# Tuning a minibinder against a TseB-like domain

The target is the cell wall elongation regulator TseB-like domain-containing protein from Paenibacillus.

Target sequence: MLRKGIWIGLFVLLTTGFLVNRFYVSVQTDYWQTNTKAVQTALASTNLGQAERVEAFHGSRSYQIIYGKDKQGSGMVVWVPIKEDKSEPAAQELHVEMTDGAVTEEAITSALLQKNPKLDIMRVNAGEYKNEYVWEVFYKDENDRHYYDYYNFRTGSYIDTFKLSLQ

Starting binder: EKEIYYYLFIFLYNFFKPILKIMKKINKKIYKILKKIFAKIMLKIWEEGGIQGPLARQIMKFLDD

Predicted structure:
């Protein structure tokens, strides 16, 4: 009875590991294709000259967010929609922000740490929140409570905080 | 590659979600233990790979009942 339970547990563990590995391999194949298409679309449809970093954002809508420089060397960020049918988005569906007129990631994190120096800033990324283009900041306080802050991408104006209450 | 942790997280969430629903109906003591274990694993993955806020809100809505 107990010996059979151990063998069943081992089988479940091995099966789970195999399924996770199959899923991981499947995701790797799609990752390269999606990033390449998003960069090509942004290069063709915007003044983007060089893509430096590409990150997906999967919110209410999904985007490939491209951090880079325009053809004049100025920093820019492009939101490229990921459509459900995998079709290429039209040029007017892309969103562009120039970084030289926007708040920096460092300015947002410095302002947070000035208010509470004990915060652990864990992630900062461009995103979308309630149909606004934003900086999303994921951070932890001294009591291990986790938060998401949202700031307007261009102005840095506070929009909202979501408190993660898993405990 | 941060996107890999995102897709791994989605897979694990979808795997554990029906298990937690079944255990909630069968034994609330075991459900609470499994919920705490699942929450701890998810927080660890969140800290390593970062889970974006929209998904975090969806998962929290599921776990709050």
């Amino acid at each position: 009875m107990l010996r059979k339970g151990i063998w069943i547990g081992l089988f479940v563990l091995l099966t789970t590991g195999f399924l996770v590995n199959r899923f991981y391999v499947s995701v790797q194949t799609d990752y390269w294709q999606t990033n390449t298409k998003a960069v090509q679309t942004a290069l063709a449809s915007t003044n983007l000259g060089q893509a430096e970093r590409v990150e997906a954002f999967h919110g209410s809508r999904s985007y490939q967010i491209i951090y880079g420089k325009d053809k004049q060397g100025s920093g820019m960020v492009v939101w490229v929609p990921i459509k459900e049918d995998k079709s290429e988005p039209a040029a007017q569906e892309l969103h562009v922000e120039m970084t030289d007129g926007a708040v920096t990631e460092e300015a947002i994190t410095s302002a947070l740490l000035q208010k509470n120096p004990k915060l652990d800033i864990m992630r900062v990324n461009a995103g979308e929140y309630k149909n606004e283009y934003v900086w999303e900041v994921f951070y932890k306080d001294e009591n291990d409570r986790h938060y998401y802050d949202y700031y307007n991408f261009r102005t840095g104006s506070y929009i909202d905080t979501f408190k993660l209450s898993l405990q | 590659e941060k996107e890999i942790y995102y897709y791994l997280f989605i897979f694990l969430y979808n795997f554990f979600k029906p298990i937690l629903k079944i255990m909630k109906k069968i034994n609330k003591k075991i459900y609470k233990i499994l919920k705490k274990i699942f929450a701890k694993i998810m927080l660890k993955i969140w800290e390593e790979g970062g889970i974006q806020g929209p998904l975090a809100r969806q998962i929290m809505k599921f776990l709050d009942d």

Every structure and binding outcome here comes from prediction, with nothing measured in a lab.

## Along the binder's three helices

The first step examines Glu47Pro, in the binder's second helix, and predicted binding is diminished by it. Neither version can be placed reliably on the target, so there are no contacts to compare. Proline lacks the backbone NH that helices use for hydrogen bonding, which may be the problem. The starting design remains the incumbent, the best variant so far and the base for the next swap.

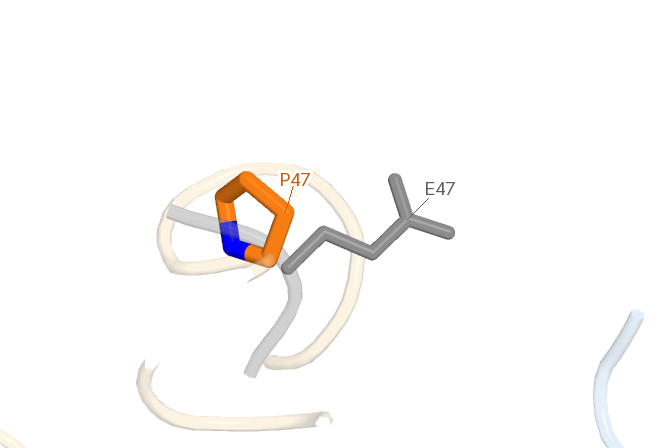
Glu47Pro with the old binder laid onto the new pose, old side chain gray and new one orange; target residues, blue in other close-ups, are too distant to be drawn. Each close-up shows one of several predicted models, with close polar atoms joined by dashes; the text goes by what most predictions agree on, which may be fewer bonds.

The predicted verdict on Ile4Thr, in the first helix, is essentially unchanged binding. A hydrophobic side chain gives way to a smaller, polar one, but the binder still has no well-defined position on the target. Ile4 stays.

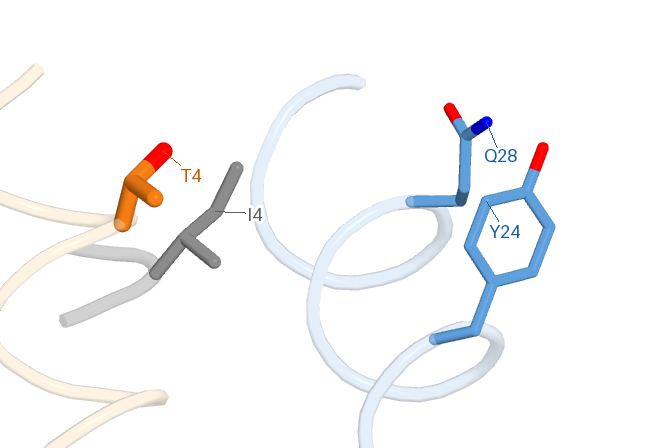
Ile4Thr, with the target's Tyr24 and Gln28.

For this binder, Phe11Tyr is roughly binding-neutral in the prediction. It adds a hydroxyl to a ring on the first helix and leaves the docking uncertain, so the swap is not kept.

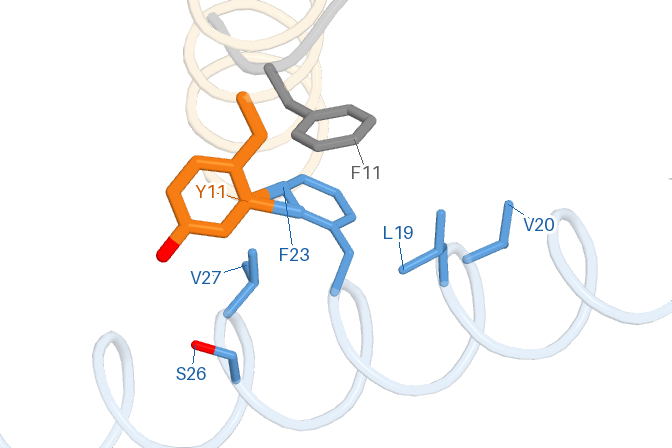
Phe11Tyr near target residues including Phe23, Ser26 and Val27.

Next comes Met60Tyr, in the third helix, and modelled binding is largely unaffected by it. This variant does settle into a definite position, with the tyrosine against the target's Phe162, Leu164 and Ser165. That is not enough to displace the starting design.

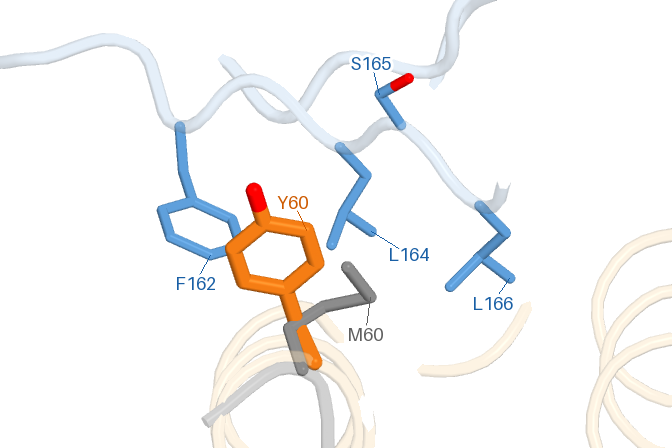
Met60Tyr beside the target's Phe162, Leu164, Ser165 and Leu166.

## Around the target's Phe138 and Leu164

The verdict on Trp46Ile, in the second helix, is improved predicted binding. Where the incumbent has no dependable placement, this variant docks with Ile46 against the target's Phe138 and Leu164. A compact aliphatic side chain plausibly fits this hydrophobic spot where a broad indole cannot. The variant becomes the incumbent.

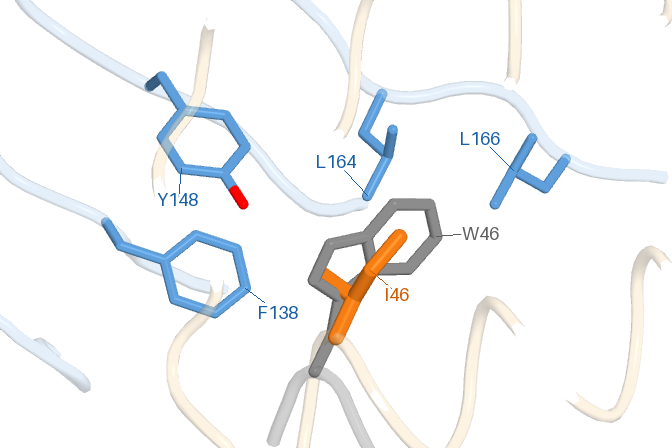
Trp46Ile among the target's Phe138, Tyr148, Leu164 and Leu166.

On that background, Met60Gln is predicted to help binding. Like methionine, glutamine lies along the target's Phe162, Leu164, Ser165 and Leu166, but it adds a hydrogen bond to the Ser165 backbone. Similar reach with a polar tip seems to suit this stretch.

Elsewhere, binder Glu47 trades packing against target His146 for a salt bridge to Lys140, while binder Arg57 and Leu63 reach target Tyr129 and Leu166, respectively. Gln60 is carried forward.

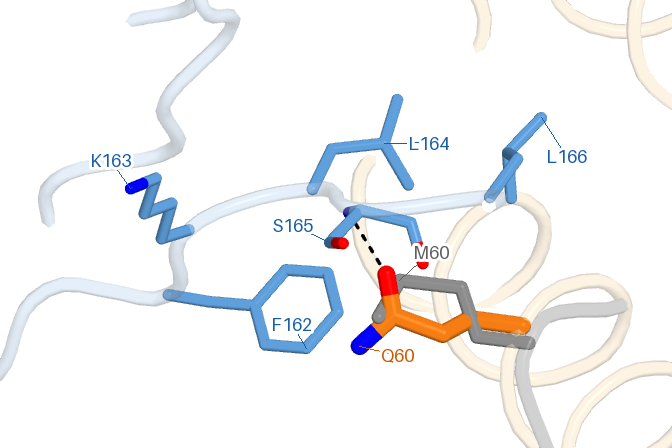
Met60Gln alongside the target stretch from Phe162 to Leu166.

## Near the target's His58 and Tyr148

This step examines Pro54Tyr, near the start of the third helix, and computed binding is enhanced by it. Proline touches the target's Phe57, His58 and Gly59, whereas tyrosine lies further along, on the loop residues Gly59 and Ser60. A flat ring may cover these small residues well.

The gain could also be indirect. Binder Glu3 gains a hydrogen bond to target His58, binder Gln52 meets target Glu136, and binder Glu47 returns to target His146 while losing its salt bridge. Binder Arg57 lets go of target Tyr129 and Tyr150. Tyr54 joins the incumbent.

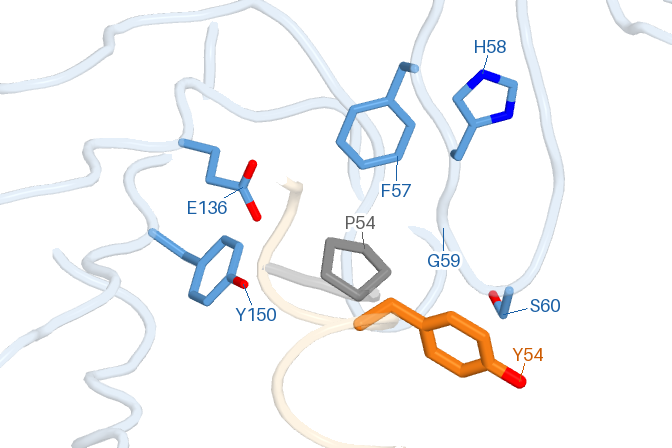
Pro54Tyr with target residues Phe57 to Ser60, Glu136 and Tyr150.

For Ala56Val, in the third helix, the modelled verdict is reduced binding. Valine touches the same target residues as alanine, Tyr148 and Leu164, but binder Ile46 and Leu43 lose their packing against target Leu164 and His146, respectively. The extra bulk appears to prop the second helix away from the target, and Ala56 stays.

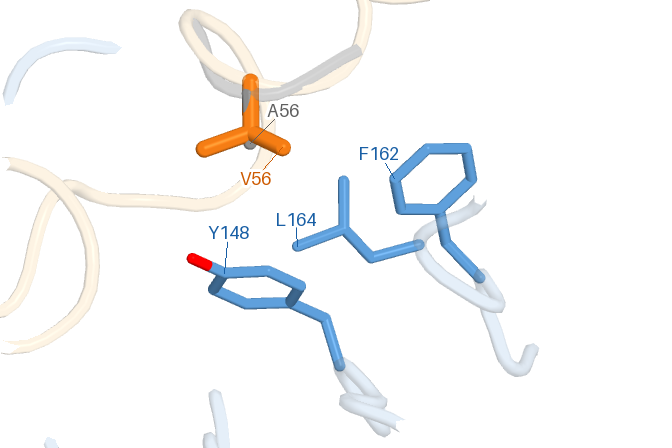
Ala56Val beside the target's Tyr148, Phe162 and Leu164.

In the first helix, Glu3Asn is expected to hinder binding. Glutamate rests against the target's Tyr31 and His58 and hydrogen-bonds to the histidine, while asparagine keeps only the Tyr31 contact. The shorter, neutral side chain probably cannot span the gap, so the incumbent keeps Glu3.

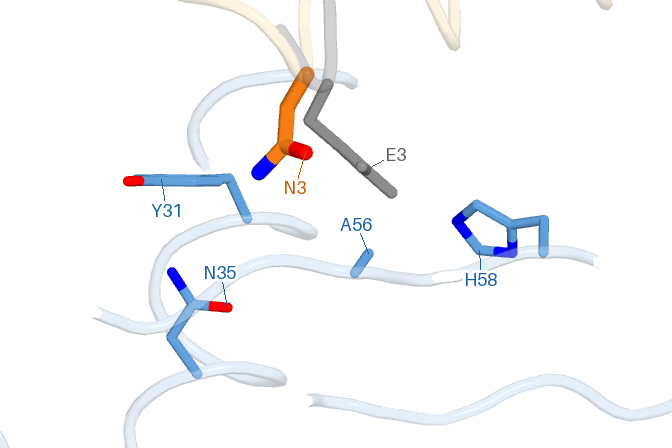
Glu3Asn with the target's Tyr31, Asn35, Ala56 and His58.

Here Ala56Phe is examined, and predicted binding is greatly diminished by it. The ring gives up alanine's contact with target Tyr148 and lies against Phe162, Leu164 and Leu166. Binder Ile46 comes off target Leu164, and binder Ile59 off target Leu166. The phenylalanine seems to take surface that its neighbours already use, and it is discarded.

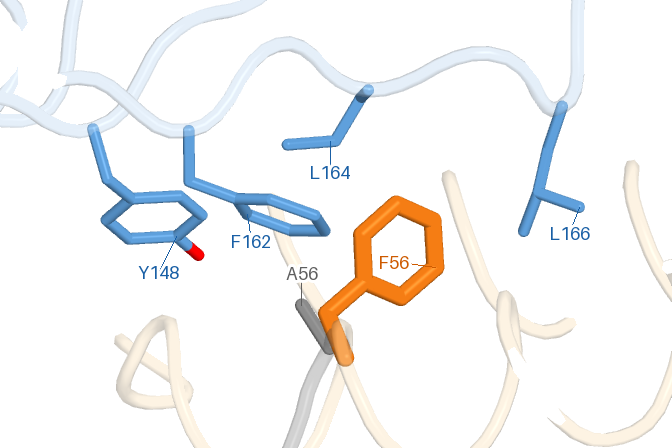
Ala56Phe among the target's Tyr148, Phe162, Leu164 and Leu166.

## The target's N-terminal helix

The computed verdict on Tyr7Pro is reduced binding. From the binder's first helix, tyrosine leans on the target's Phe23 and Val27 and hydrogen-bonds to Asp30. Proline touches target Tyr24 and Val27 but has no hydroxyl to offer. The hydrogen bonds from binder Glu3 and Glu47 to target His58 and His146 also disappear. Lost polar contacts and a strained helix could both contribute, and Tyr7 remains.

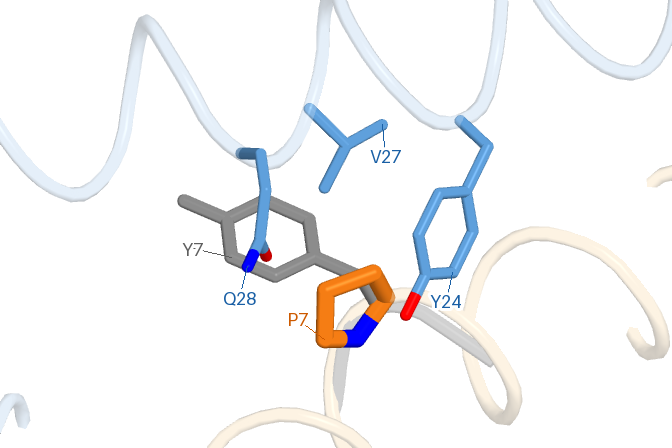
Tyr7Pro, with the old binder laid onto the new pose, near the target's Tyr24, Val27 and Gln28.

## The third helix and the target's Phe162

At the start of the third helix, Gly53Ala severely hinders modelled binding. The glycine backbone hydrogen-bonds to target Glu136. Alanine loses that bond and instead touches target Tyr148 and Phe162. Even a methyl group may keep the backbone from approaching closely enough, so Gly53 is retained.

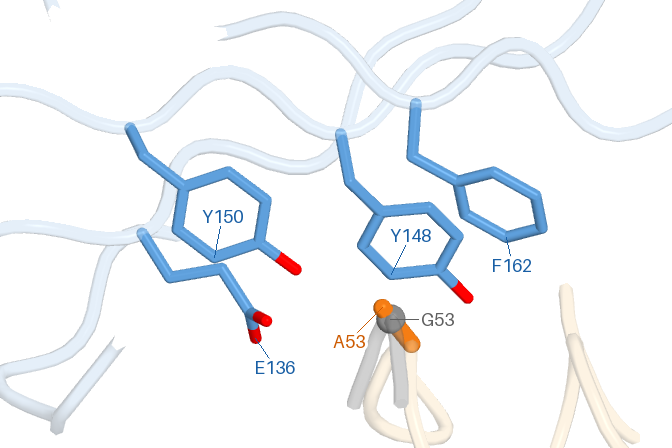
Gly53Ala with the target's Glu136, Tyr148, Tyr150 and Phe162.

The next step tries Gln60Asn, and predicted binding is diminished by it. In the incumbent, glutamine touches target Phe162 and Ser165 and hydrogen-bonds to the Ser165 backbone. Asagine's amide keeps that bond, and the residue extends its packing to target Leu164 and Leu166. The contacts do not explain the decline, and Gln60 stays.

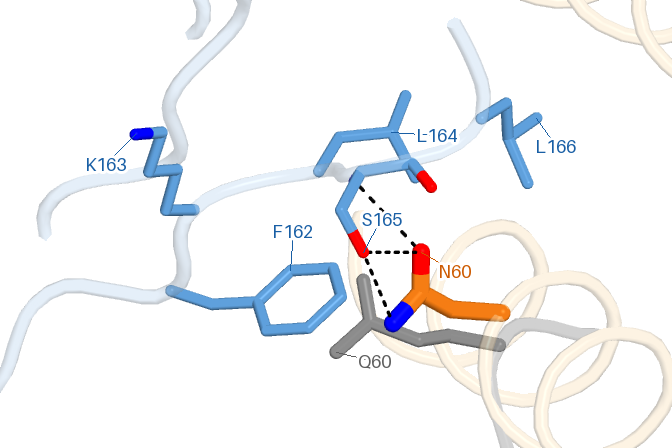
Gln60Asn alongside target residues Phe162 to Leu166.

The verdict on Ala56Tyr is sharply reduced binding in the prediction. Tyrosine keeps the contacts with target Tyr148 and Leu164 and adds Leu166. However, binder Ile46 again loses target Leu164, and binder Gln60 no longer rests against target Phe162 and Ser165. Crowding is the likely cause, and the swap is dropped.

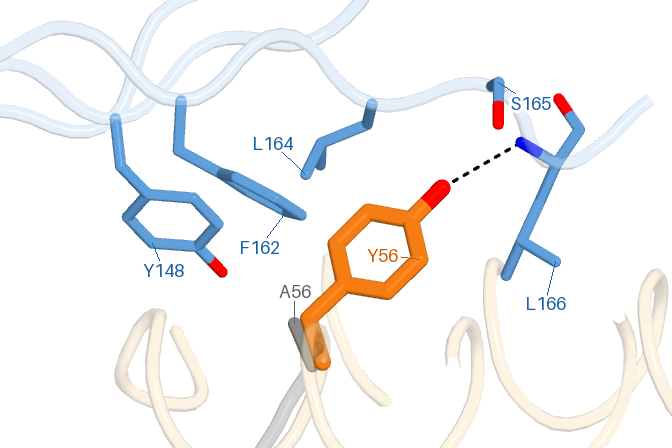
Ala56Tyr among target residues including Tyr148, Leu164 and Leu166.

## The binder's loop and flanking helices

For this binder, Gln52Ser is predicted to help binding. From the loop between the second and third helices, glutamine hydrogen-bonds to the backbone of the target's Ala56 and His58 and touches its Phe57 and Glu136. Serine keeps just the His58 bond and the Phe57 contact.

Nearby, target Arg123 exchanges a hydrogen bond with the backbone of binder Gly50 for bonds with the backbones of binder Ile46 and Glu47, and Glu47 also meets target Phe138. The smaller residue may let the end of the second helix seat more snugly. This variant becomes the incumbent.

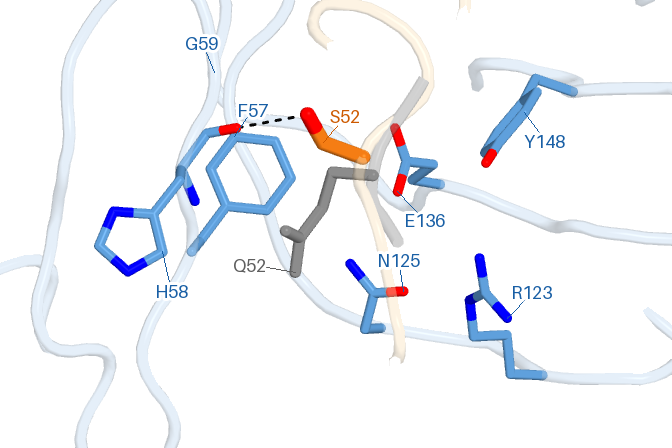
Gln52Ser with target residues including Phe57, His58, Arg123 and Glu136.

Back on the first helix, Ile4Phe is examined, and computed binding is about the same. Isoleucine touches the target's Tyr24 and Val27, while phenylalanine touches its Phe23 and Tyr24. Binder Lys2 also gains a salt bridge to target Glu55. One hydrophobic contact apparently substitutes for another, and the incumbent keeps Ile4.

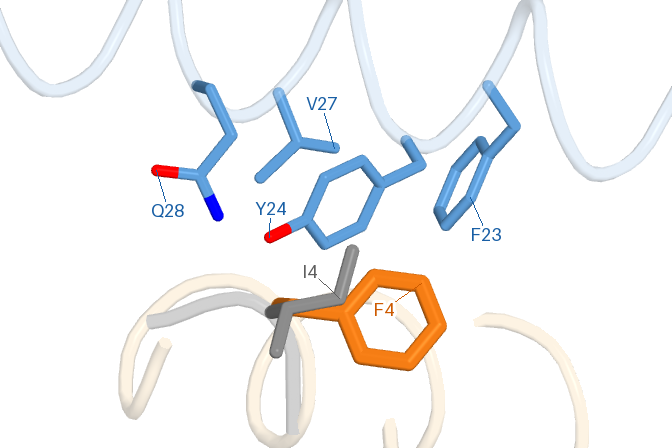
Ile4Phe beside the target's Phe23, Tyr24, Val27 and Gln28.

The predicted verdict on Ala56Trp is much weaker binding. Tryptophan loses alanine's contact with target Tyr148 and spreads over Phe162, Leu164 and Leu166. Binder Ile46 parts from target Leu164, and binder Ile59 and Leu63 from target Leu166. As with the other enlargements here, bulk seems to displace useful packing, so alanine stays.

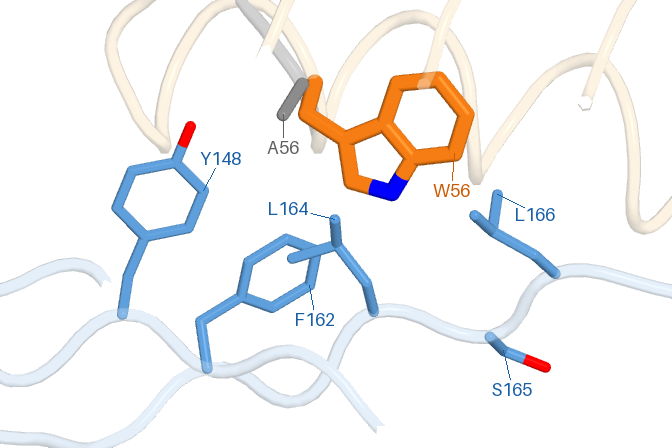
Ala56Trp among target residues including Phe162, Leu164 and Leu166.

In the second helix, Ile46Phe hinders modelled binding. The backbone bond to target Arg123 survives, but the side chain shifts from target Phe138 and Leu164 to Leu164 and Leu166. Binder Leu43 and Ala56 each lose a contact with those leucines, and binder Glu47 loses its bond to Arg123. Like the original tryptophan, the ring appears to fit less well than isoleucine, which is retained.

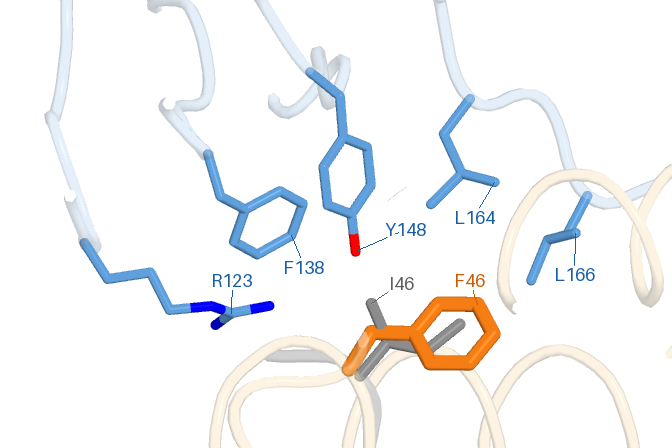
Ile46Phe with the target's Arg123, Phe138, Tyr148, Leu164 and Leu166.

Here the loop swap Ile51His is examined, and predicted binding is greatly diminished by it. The isoleucine backbone hydrogen-bonds to target Arg123 and Tyr148. With histidine only the Tyr148 bond remains, and binder Leu55 leaves target His58. Because the lost bond belongs to the backbone, isoleucine may work by holding the loop in shape. The swap is not kept.

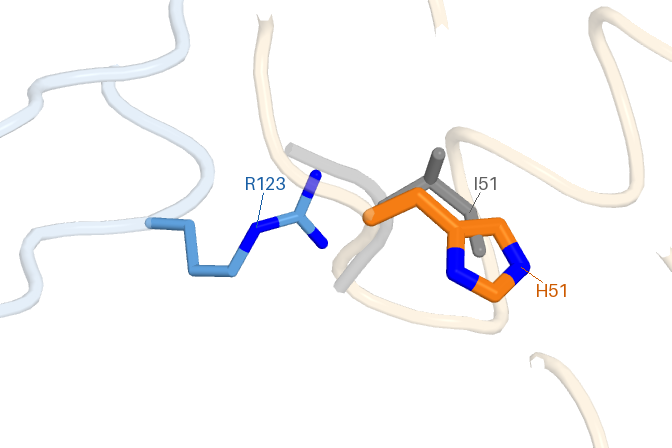
Ile51His next to the target's Arg123.

## What this target wants from a binder

The best design overall carries Trp46Ile/Gln52Ser/Pro54Tyr/Met60Gln. It is predicted to bind far better than the start, and its interface is modelled with confidence.

Final binder: EKEIYYYLFIFLYNFFKPILKIMKKINKKIYKILKKIFAKIMLKIIEEGGISGYLARQIQKFLDD

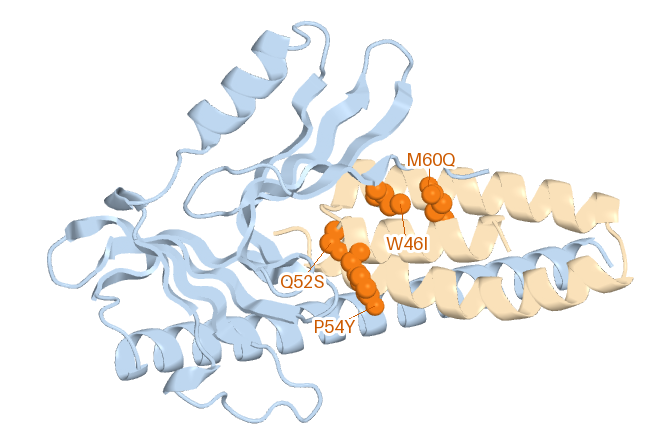
The whole final complex, with the target pale blue, the binder pale orange and the side chains that differ from the start as orange spheres.

The predictions favor compact hydrophobic side chains against the target's Phe138, Tyr148 and Leu164. That means isoleucine over an aromatic ring at binder position 46, and alanine at 56, where valine does worse and aromatics far worse. Around them, binder Ala39, Leu43, Ile59 and Leu63 cover target Leu166. At binder position 60, glutamine is preferred and bonds to the target's Ser165 backbone, although asparagine shows that this bond alone is not enough.

They also favor a binder backbone that can hydrogen-bond to the target's Arg123, Glu136 and Tyr148. The preferred turn between the binder's helices has branched Ile51, small polar Ser52 and Gly53, followed by Tyr54 lying over the target's Gly59 and Ser60. On the first helix, binder Glu3 and Tyr7 supply polar groups that reach target His58 and Asp30, while position 4 accepts either isoleucine or phenylalanine.

The modelled outcomes argue against proline at binder positions 7 and 47, histidine at 51, and added bulk at 53 or 56. On this surface a larger side chain often gains contacts while its neighbours lose theirs, so each swap is best judged across the whole interface.